The surface this binder covered was a mostly polar patch of short helices and loops. Lysines and aspartates were scattered across it, with a tyrosine, a methionine and a proline offering some nonpolar ground. It belongs to Kbp, a bacterial potassium binding protein.

Here is the target sequence: MSNEEGIAGGAGMEGAAGGAGKTERTYVVQSGDTLSKIAKQYYGDANKYMDIFNANKDKLSDPDKIQVGQELIIP

And here is the starting design, a helical minibinder of 91 residues: HMTLEELAEEDEFQEATVHFSMSLARQRGRMPSDEATDRRMNVEHLRELAGMSDEEIERFVPSVGLNSEETAREFFADLLRLRRRVREILA

In silico complex, binder last:
């Protein structure tokens, strides 16, 4: 498993984009998730949970209180 | 010669370390600050974990508010394995 950035997945993200710019990505919270686990999954680094928290301050007041079904922006 | 800093960043333990440290800090009223500060606190919280009893860990896990019993049991097991590793490094 190289550093190909599995979260990027390649063509899937860019194929639908209307432009070359950034495309907002989201993740729906599953049972057993934590921000640190999600950060590890998307960035390979659980310490990046703060980036997710800061992107979702409108929904989240507490980084360890996420709920199943919540849609989080993954910056 | 593994250090606690290295243990805190191990792929196998990083997620459990970060979640433990974040939850403990939150319960003590500390706001998240920056990544460098968080990484230092991860190490200090690992030292603290080494001194925690099974009973203290059993009380801590439910207080984190995990959304399933299975995840809570997995986190408890992770903390026990992590505690053992920290104790080995500090021995």
């Amino acid at each position: 498993m190289s550093n190909e950035e599995g979260i990027a997945g390649g063509a899937g993200m860019e194929g639908a984009a209307g432009g070359a710019g950034k495309t907002e990505r989201t993740y729906v919270v599953q049972s057993g998730d934590t921000l640190s686990k999600i950060a590890k999954q998307y960035y390979g680094d659980a310490n990046k949970y703060m980036d997710i928290f800061n992107a979702n301050k409108d929904k989240l007041s507490d980084p360890d209180k996420i709920q199943v079904g919540q849609e989080l922006i993954i910056p | 010669h593994m250090t606690l800093e290295e243990l805190a960043e191990e792929d196998e333990f990083q997620e459990a370390t970060v979640h433990f440290s974040m939850s403990l800090a939150r319960q003590r009223g500390r706001m998240p600050s920056d990544e460098a500060t968080d990484r230092r606190m991860n190490v200090e919280h690992l030292r603290e974990l080494a001194g925690m009893s099974d009973e203290e860990i059993e009380r801590f896990v439910p207080s984190v508010g995990l959304n399933s019993e299975e995840t809570a049991r997995e986190f408890f097991a992770d903390l026990l394995r992590l505690r053992r590793r920290v104790r080995e490094i500090l021995a």

Every structure and outcome you will meet was predicted by a computer model, and none was measured. In each round, a script made one edit to the best design so far, which we will call the reference.

We began in the binder's second helix, with His19 to Gln. By the model, this design was more likely to bind, and it became the reference. Histidine had rested against the target's Thr34; glutamine kept that contact and added hydrogen bonds to the target's Ser36 and Asp64. Its flexible chain may have fitted better than the ring, though the new bonds were not necessarily the cause.

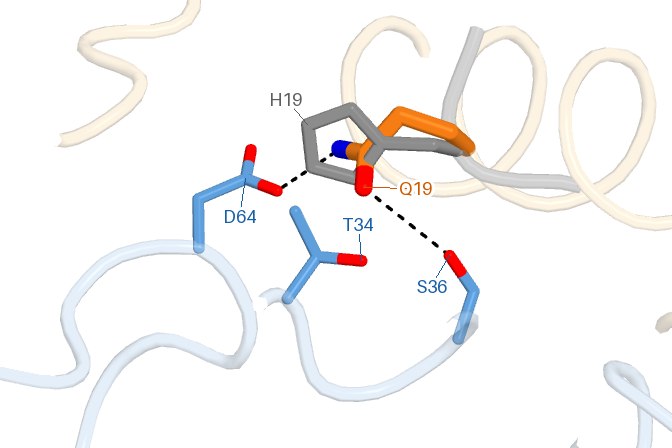
His19 to Gln beside target Thr34, Ser36 and Asp64, with the old side chain gray, the new one orange and target residues blue. Throughout, dashed lines are the polar contacts of just the one model drawn; the text follows the consensus of the predictions, so the two can differ.

Round two changed Pro32 to Tyr, in a binder loop, and left the predicted chance of binding about the same. Proline had leaned on the target's Met50, which tyrosine only grazed. Apparently that contact counted for little. We kept the proline.

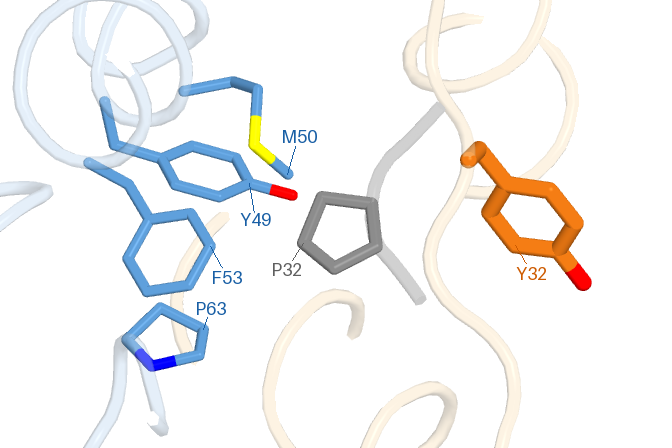
Pro32 to Tyr, with target Tyr49, Met50, Phe53 and Pro63.

Next came Gln14 to Asn, in the second helix, which the model rated less likely to bind. Glutamine had hydrogen-bonded to the target's Lys40, Asp45 and the backbone of Ala46, while packing against the latter two. Asparagine has the same amide on a chain one carbon shorter, and it merely brushed the surface. Reach seemed to matter here.

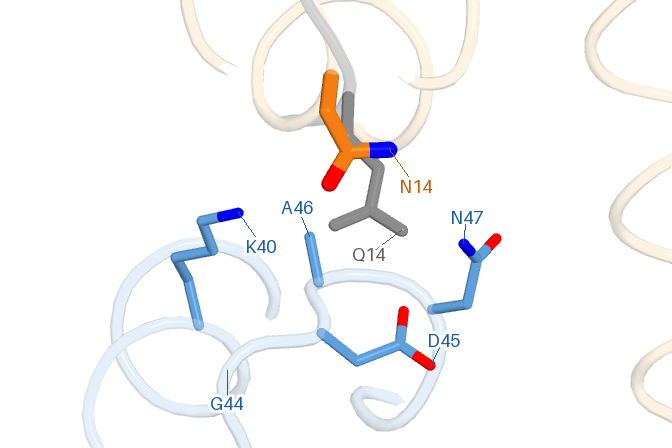
Gln14 to Asn, with target Lys40, Asp45, Ala46 and Asn47.

One turn along that helix, Val18 to Tyr made binding far less likely in the prediction. Valine had nestled among the target's Ser36, Ala46, Asn47 and Tyr49. With tyrosine, the model could not place the binder reliably, so there were no new contacts to read. Probably the ring was too large for the space.

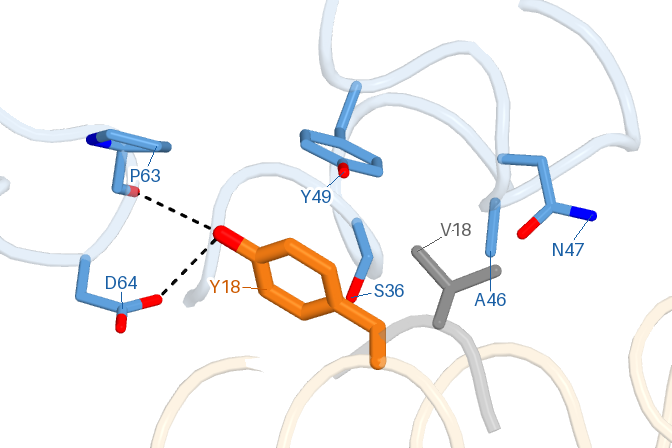
Val18 to Tyr, with target Ser36, Ala46, Asn47 and Tyr49.

In round five, Glu15 to Gly, the modelled likelihood of binding fell sharply. The glutamate had lain against the target's Ser36 and Lys37, whereas glycine offered only a backbone hydrogen bond to Ser36. A new bond from the binder's Ser68 to the target's Ser31 did not compensate. Glycine removes packing surface and tends to loosen helices, and either could have hurt.

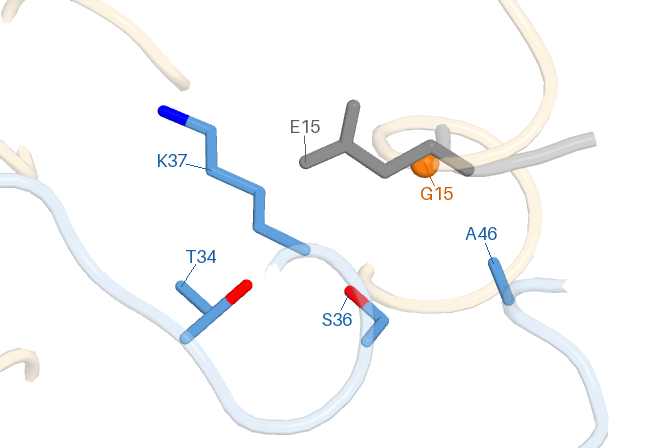
Glu15 to Gly, with target Thr34, Ser36, Lys37 and Ala46.

Then came Gln14 to Asp, giving a design far less likely to bind, by the model. No dependable arrangement of the complex emerged. Aspartate is as short as asparagine and cannot donate hydrogen bonds as glutamine had; it would also bring negative charge near the target's Asp45. Together, these plausibly explained the drop.

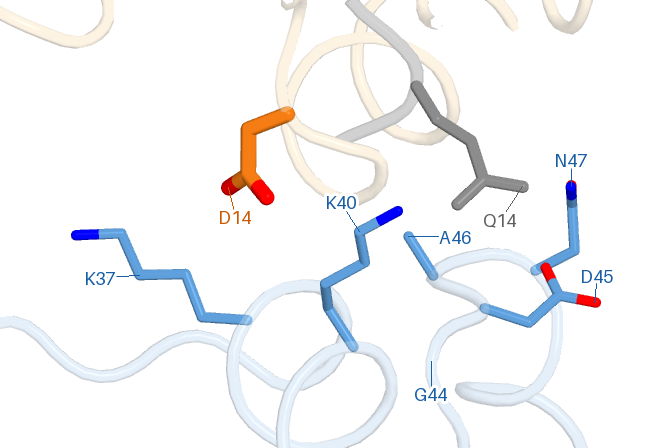
Gln14 to Asp, the variant overlaid on the earlier design's pose, with target Lys40, Asp45 and Ala46.

Back in the loop, Pro32 to Ser was predicted to be about as likely to bind as the reference. Serine hardly reached the target's Met50, while the binder's neighbouring Met31 settled against the target's Pro63. With both a large and a small replacement tolerated, this position looked permissive. The reference stood.

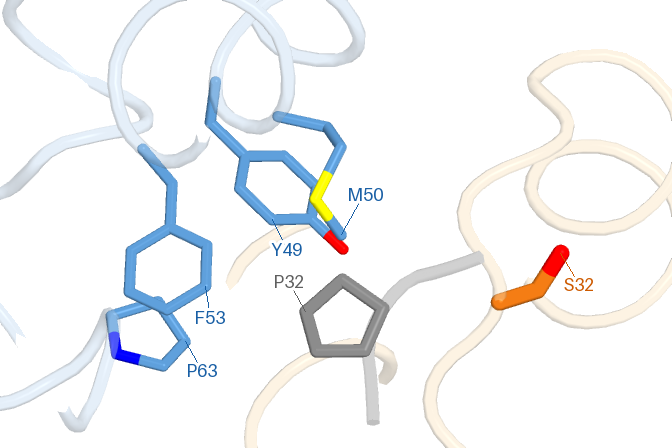
Pro32 to Ser, with target Tyr49, Met50 and Pro63.

Round eight took us to the binder's fifth helix for Glu74 to Tyr, and the model judged binding much less likely. Glutamate had formed a salt bridge, a pairing of opposite charges, with the target's Lys37. Tyrosine found no lasting partner. The lost pairing may have contributed, but so might a bulky ring disturbing the binder itself.

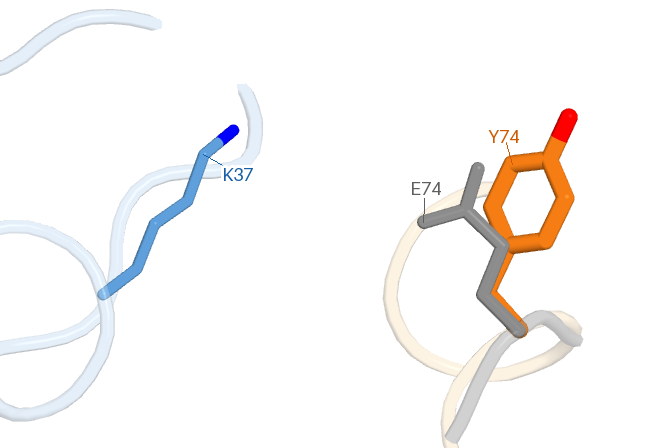
Glu74 to Tyr, with target Lys37.

In the third helix, Asp38 to Glu left the design far less likely to bind in the model's estimate. Aspartate had hydrogen-bonded to the target's Tyr49 and packed against Met50; the glutamate variant could not be positioned with any certainty. Since the charge was unchanged, the extra carbon was the likely trouble, suggesting a tight fit.

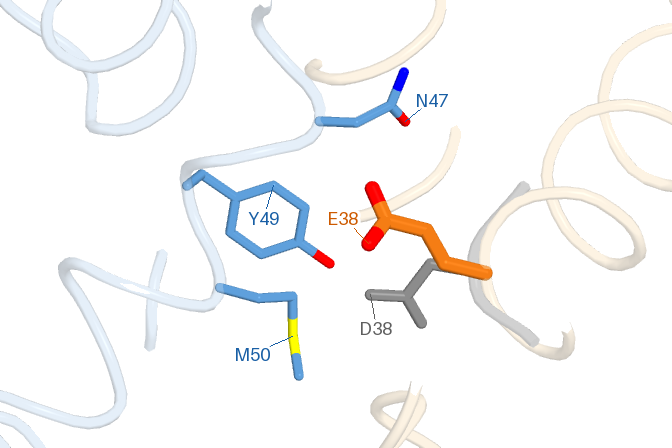
Asp38 to Glu, the variant overlaid on the earlier design's pose, with target Asn47, Tyr49 and Met50.

Next door, we had Arg39 to Glu. Predicted binding became much less likely. Arginine had paired with the target's Asp45 and lain along Asn47, and glutamate held on to neither. The binder's Glu9 and Glu35 already sat near that aspartate, so reversing the charge probably replaced a useful attraction with further repulsion.

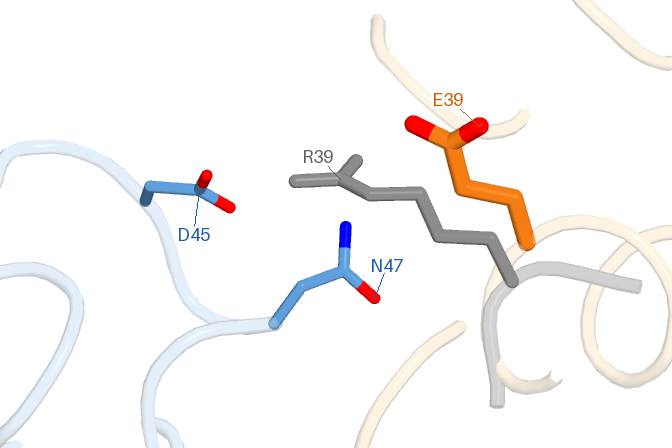
Arg39 to Glu, with target Asp45 and Asn47.

Round eleven was Gln19 to Leu. The model found it more likely to bind, making it the new reference. Leucine still packed on the target's Thr34 but gave up the hydrogen bonds to Ser36 and Asp64, so those were evidently dispensable. A nonpolar chain may suit threonine's methyl group, and leucine also favors helices.

The neighbours shifted too. The binder's Glu15, Met22 and Met31 gained packing against the target's Lys40, Asp64 and Pro63, respectively. Meanwhile, binder Arg26 lost its salt bridge to target Asp62, and binder Glu74 lost its bridge to target Lys37. That should make us wary of blaming round eight on the bridge alone.

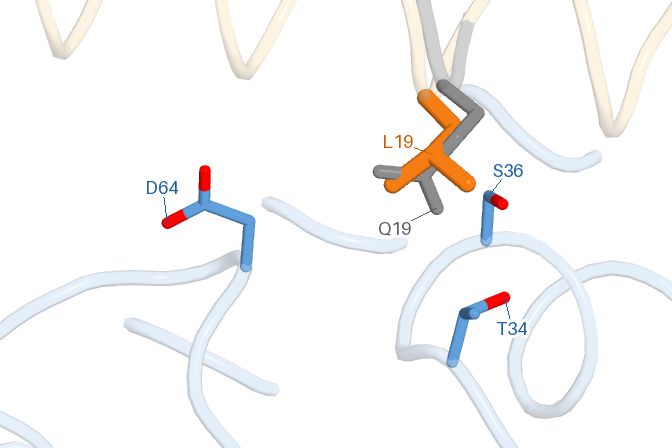
Gln19 to Leu, with target Thr34, Ser36 and Asp64.

With Leu19 to Asn, the design became less likely to bind, according to the model. Asparagine still touched the target's Thr34, but the binder's Glu15 lost contacts with the target's Ser36 and Lys40, and binder Met31 left target Pro63. Although similar in size to leucine, asparagine is polar and a poorer helix former, which may have unsettled the surrounding fit.

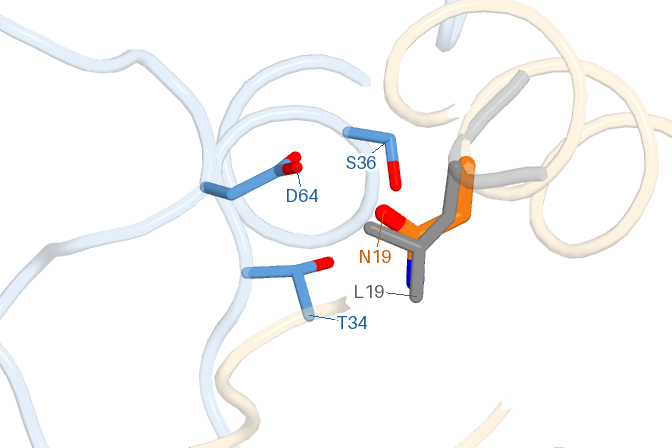
Leu19 to Asn, with target Thr34, Ser36 and Asp64.

Round thirteen, Gln14 to Arg, brought a steep fall in the computed likelihood of binding. Arginine made a salt bridge with the target's Asp45 and still packed on Ala46, yet the hydrogen bonds to Lys40 and the Ala46 backbone were gone. Glutamine's amide can both donate and accept, while arginine only donates and would bring positive charge near Lys40. One attractive pairing apparently could not replace that network.

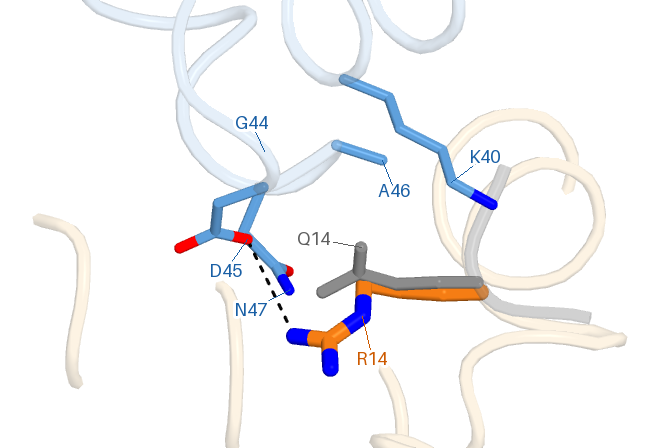
Gln14 to Arg, with target Lys40, Asp45 and Ala46.

Farther along the second helix, Arg26 to Gln was far less likely to bind, by the model. Arginine had packed against the target's Asp62 and Asp64 and formed a salt bridge with the latter, despite the target's positive Lys65 nearby. The glutamine variant yielded no trustworthy pose. This acidic loop probably called for a long, positive side chain.

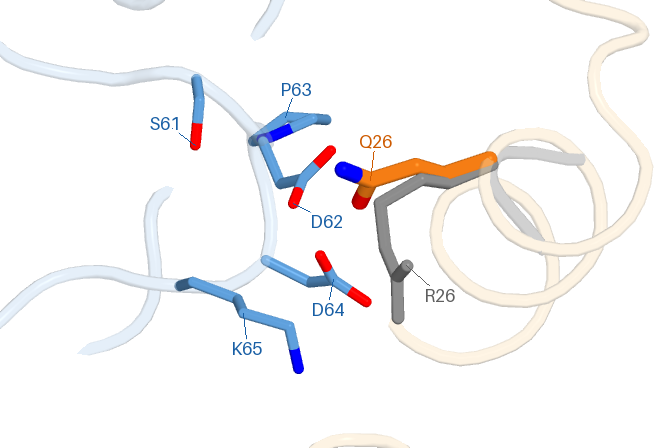
Arg26 to Gln, the variant overlaid on the earlier design's pose, with target Asp62, Asp64 and Lys65.

For Gln14 to Gly, the prediction was a design much less likely to bind. Glutamine's hydrogen bonds vanished, leaving only a faint touch on the target's Ala46, and the binder's Leu19 came away from the target's Thr34. That second loss suggested that glutamine helped seat the whole helix.

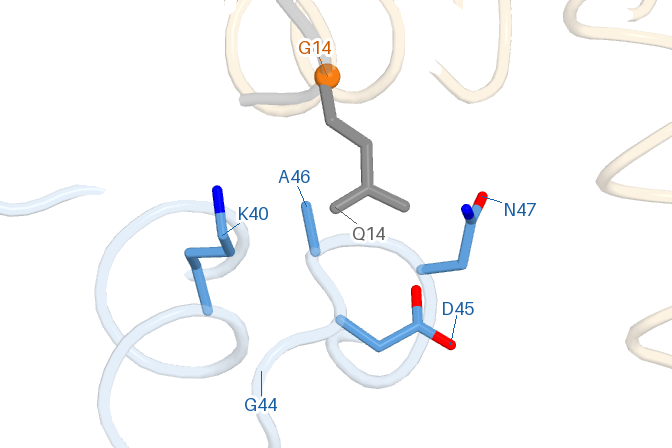
Gln14 to Gly, with target Lys40, Asp45 and Ala46.

Round sixteen changed Leu19 to Pro, and the modelled odds of binding dropped a long way. Where leucine had rested on the target's Thr34, we now had no reliable complex to inspect. Proline lacks the backbone hydrogen that a helix needs, so it probably distorted the binder's main contact helix.

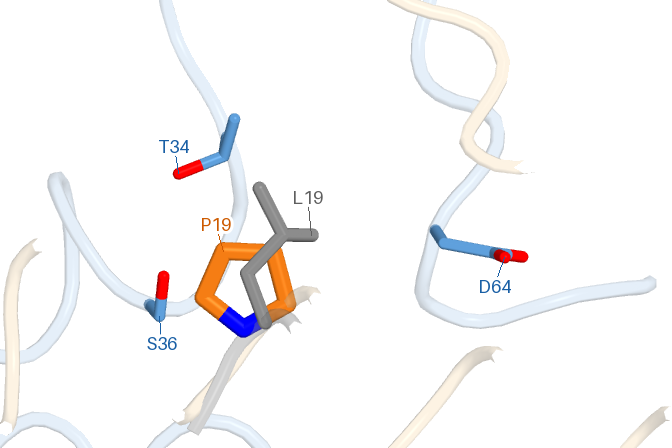
Leu19 to Pro, the variant overlaid on the earlier design's pose, with target Thr34, Ser36 and Asp64.

In the same helix, Met22 to Ile came out less likely to bind in the model. Both residues packed against the target's Tyr49, Pro63 and Asp64. Nearby, binder Met31 lost target Pro63, while binder Pro32 regained target Met50. These contacts did not clearly explain the decline; perhaps methionine's flexible chain fitted more closely than branched isoleucine.

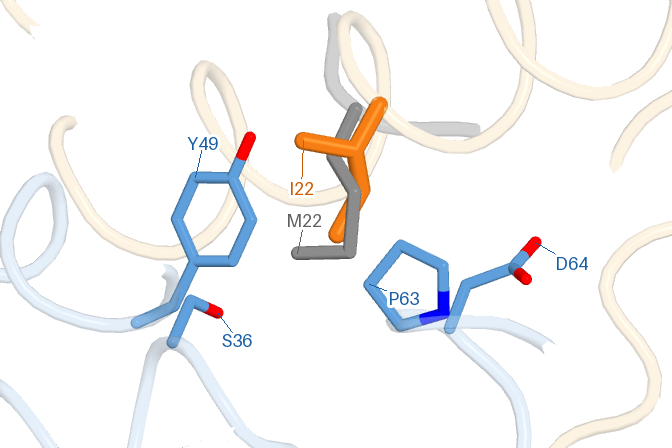
Met22 to Ile, with target Tyr49, Pro63 and Asp64.

Round eighteen tried Asp38 to Asn. Binding was predicted to be more likely, and this design took over as the reference. Asparagine preserved the hydrogen bond to the target's Tyr49 and the packing on Met50, and added a hydrogen bond to Asn47. The likely advantage was a neutral group able to donate hydrogen bonds, without the extra length that glutamate had brought.

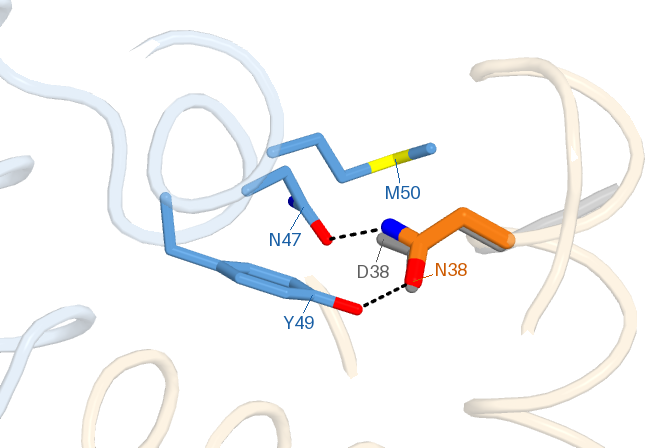
Asp38 to Asn, with target Asn47, Tyr49 and Met50.

In the binder's fourth helix, Val64 to Asp lowered the predicted likelihood of binding. Valine had only skimmed the target's Asp64 and Lys65, and the new aspartate skimmed Lys65 without forming a salt bridge. Such faint contacts explained little, though added negative charge near the target's acidic loop may have been unwelcome.

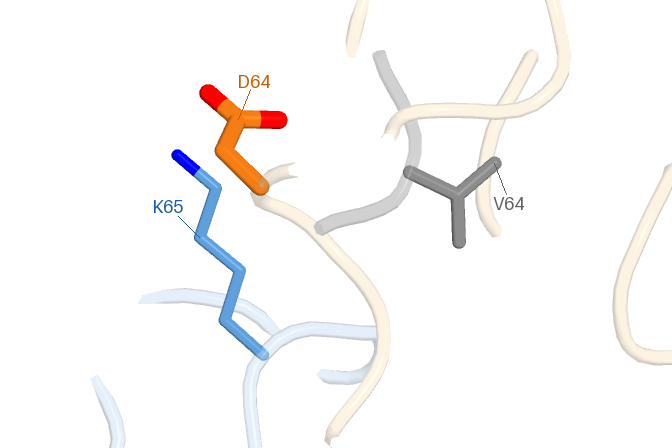
Binder Val64 to Asp, the old binder overlaid on the new pose, with target Lys65.

That left the design from round eighteen as the best overall. It carried His19 to Leu, reached by way of glutamine, and Asp38 to Asn. By the model, it was far more likely to bind than the starting design, and its interface was predicted with confidence.

Here is its sequence: HMTLEELAEEDEFQEATVLFSMSLARQRGRMPSDEATNRRMNVEHLRELAGMSDEEIERFVPSVGLNSEETAREFFADLLRLRRRVREILA

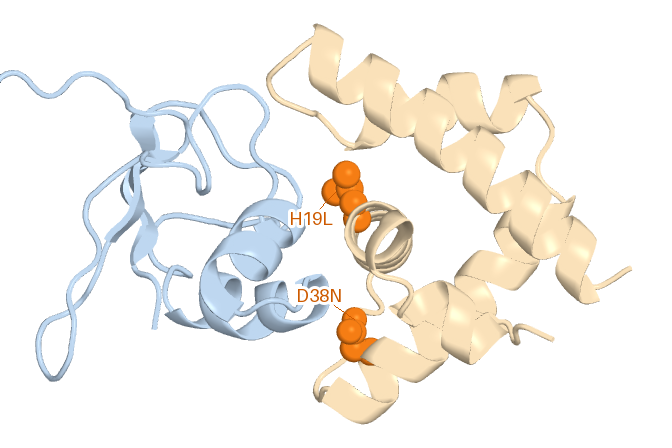
The whole final complex, with the target pale blue, the binder pale orange and the side chains that differ from the start as orange spheres.

So what did this target want from a binder? The predictions favored an intact second helix carrying much of the interface. Along it, they favored glutamine at 14, with the reach and chemistry to link the target's Lys40, Asp45 and Ala46, and glutamate at 15, lying against the target's lysines. Binder position 18 suited compact valine, 19 suited leucine against the target's Thr34, and 22 suited methionine over the target's Tyr49 and Pro63.

Around that core, the model preferred arginines at binder positions 26 and 39, facing the target's Asp64 and Asp45, and a short, neutral amide at 38, bonding to the target's Asn47 and Tyr49. Glutamate was better kept at binder position 74 and valine at 64, for less certain reasons, while 32 tolerated both replacements.

The things to avoid, on these predictions, were glycine or proline in the contact helix, extra bulk at binder positions 18 and 38, and new negative charge beside the target's aspartates. And remember the leucine at 19: even on this polar surface, the model preferred it to a side chain that made more hydrogen bonds.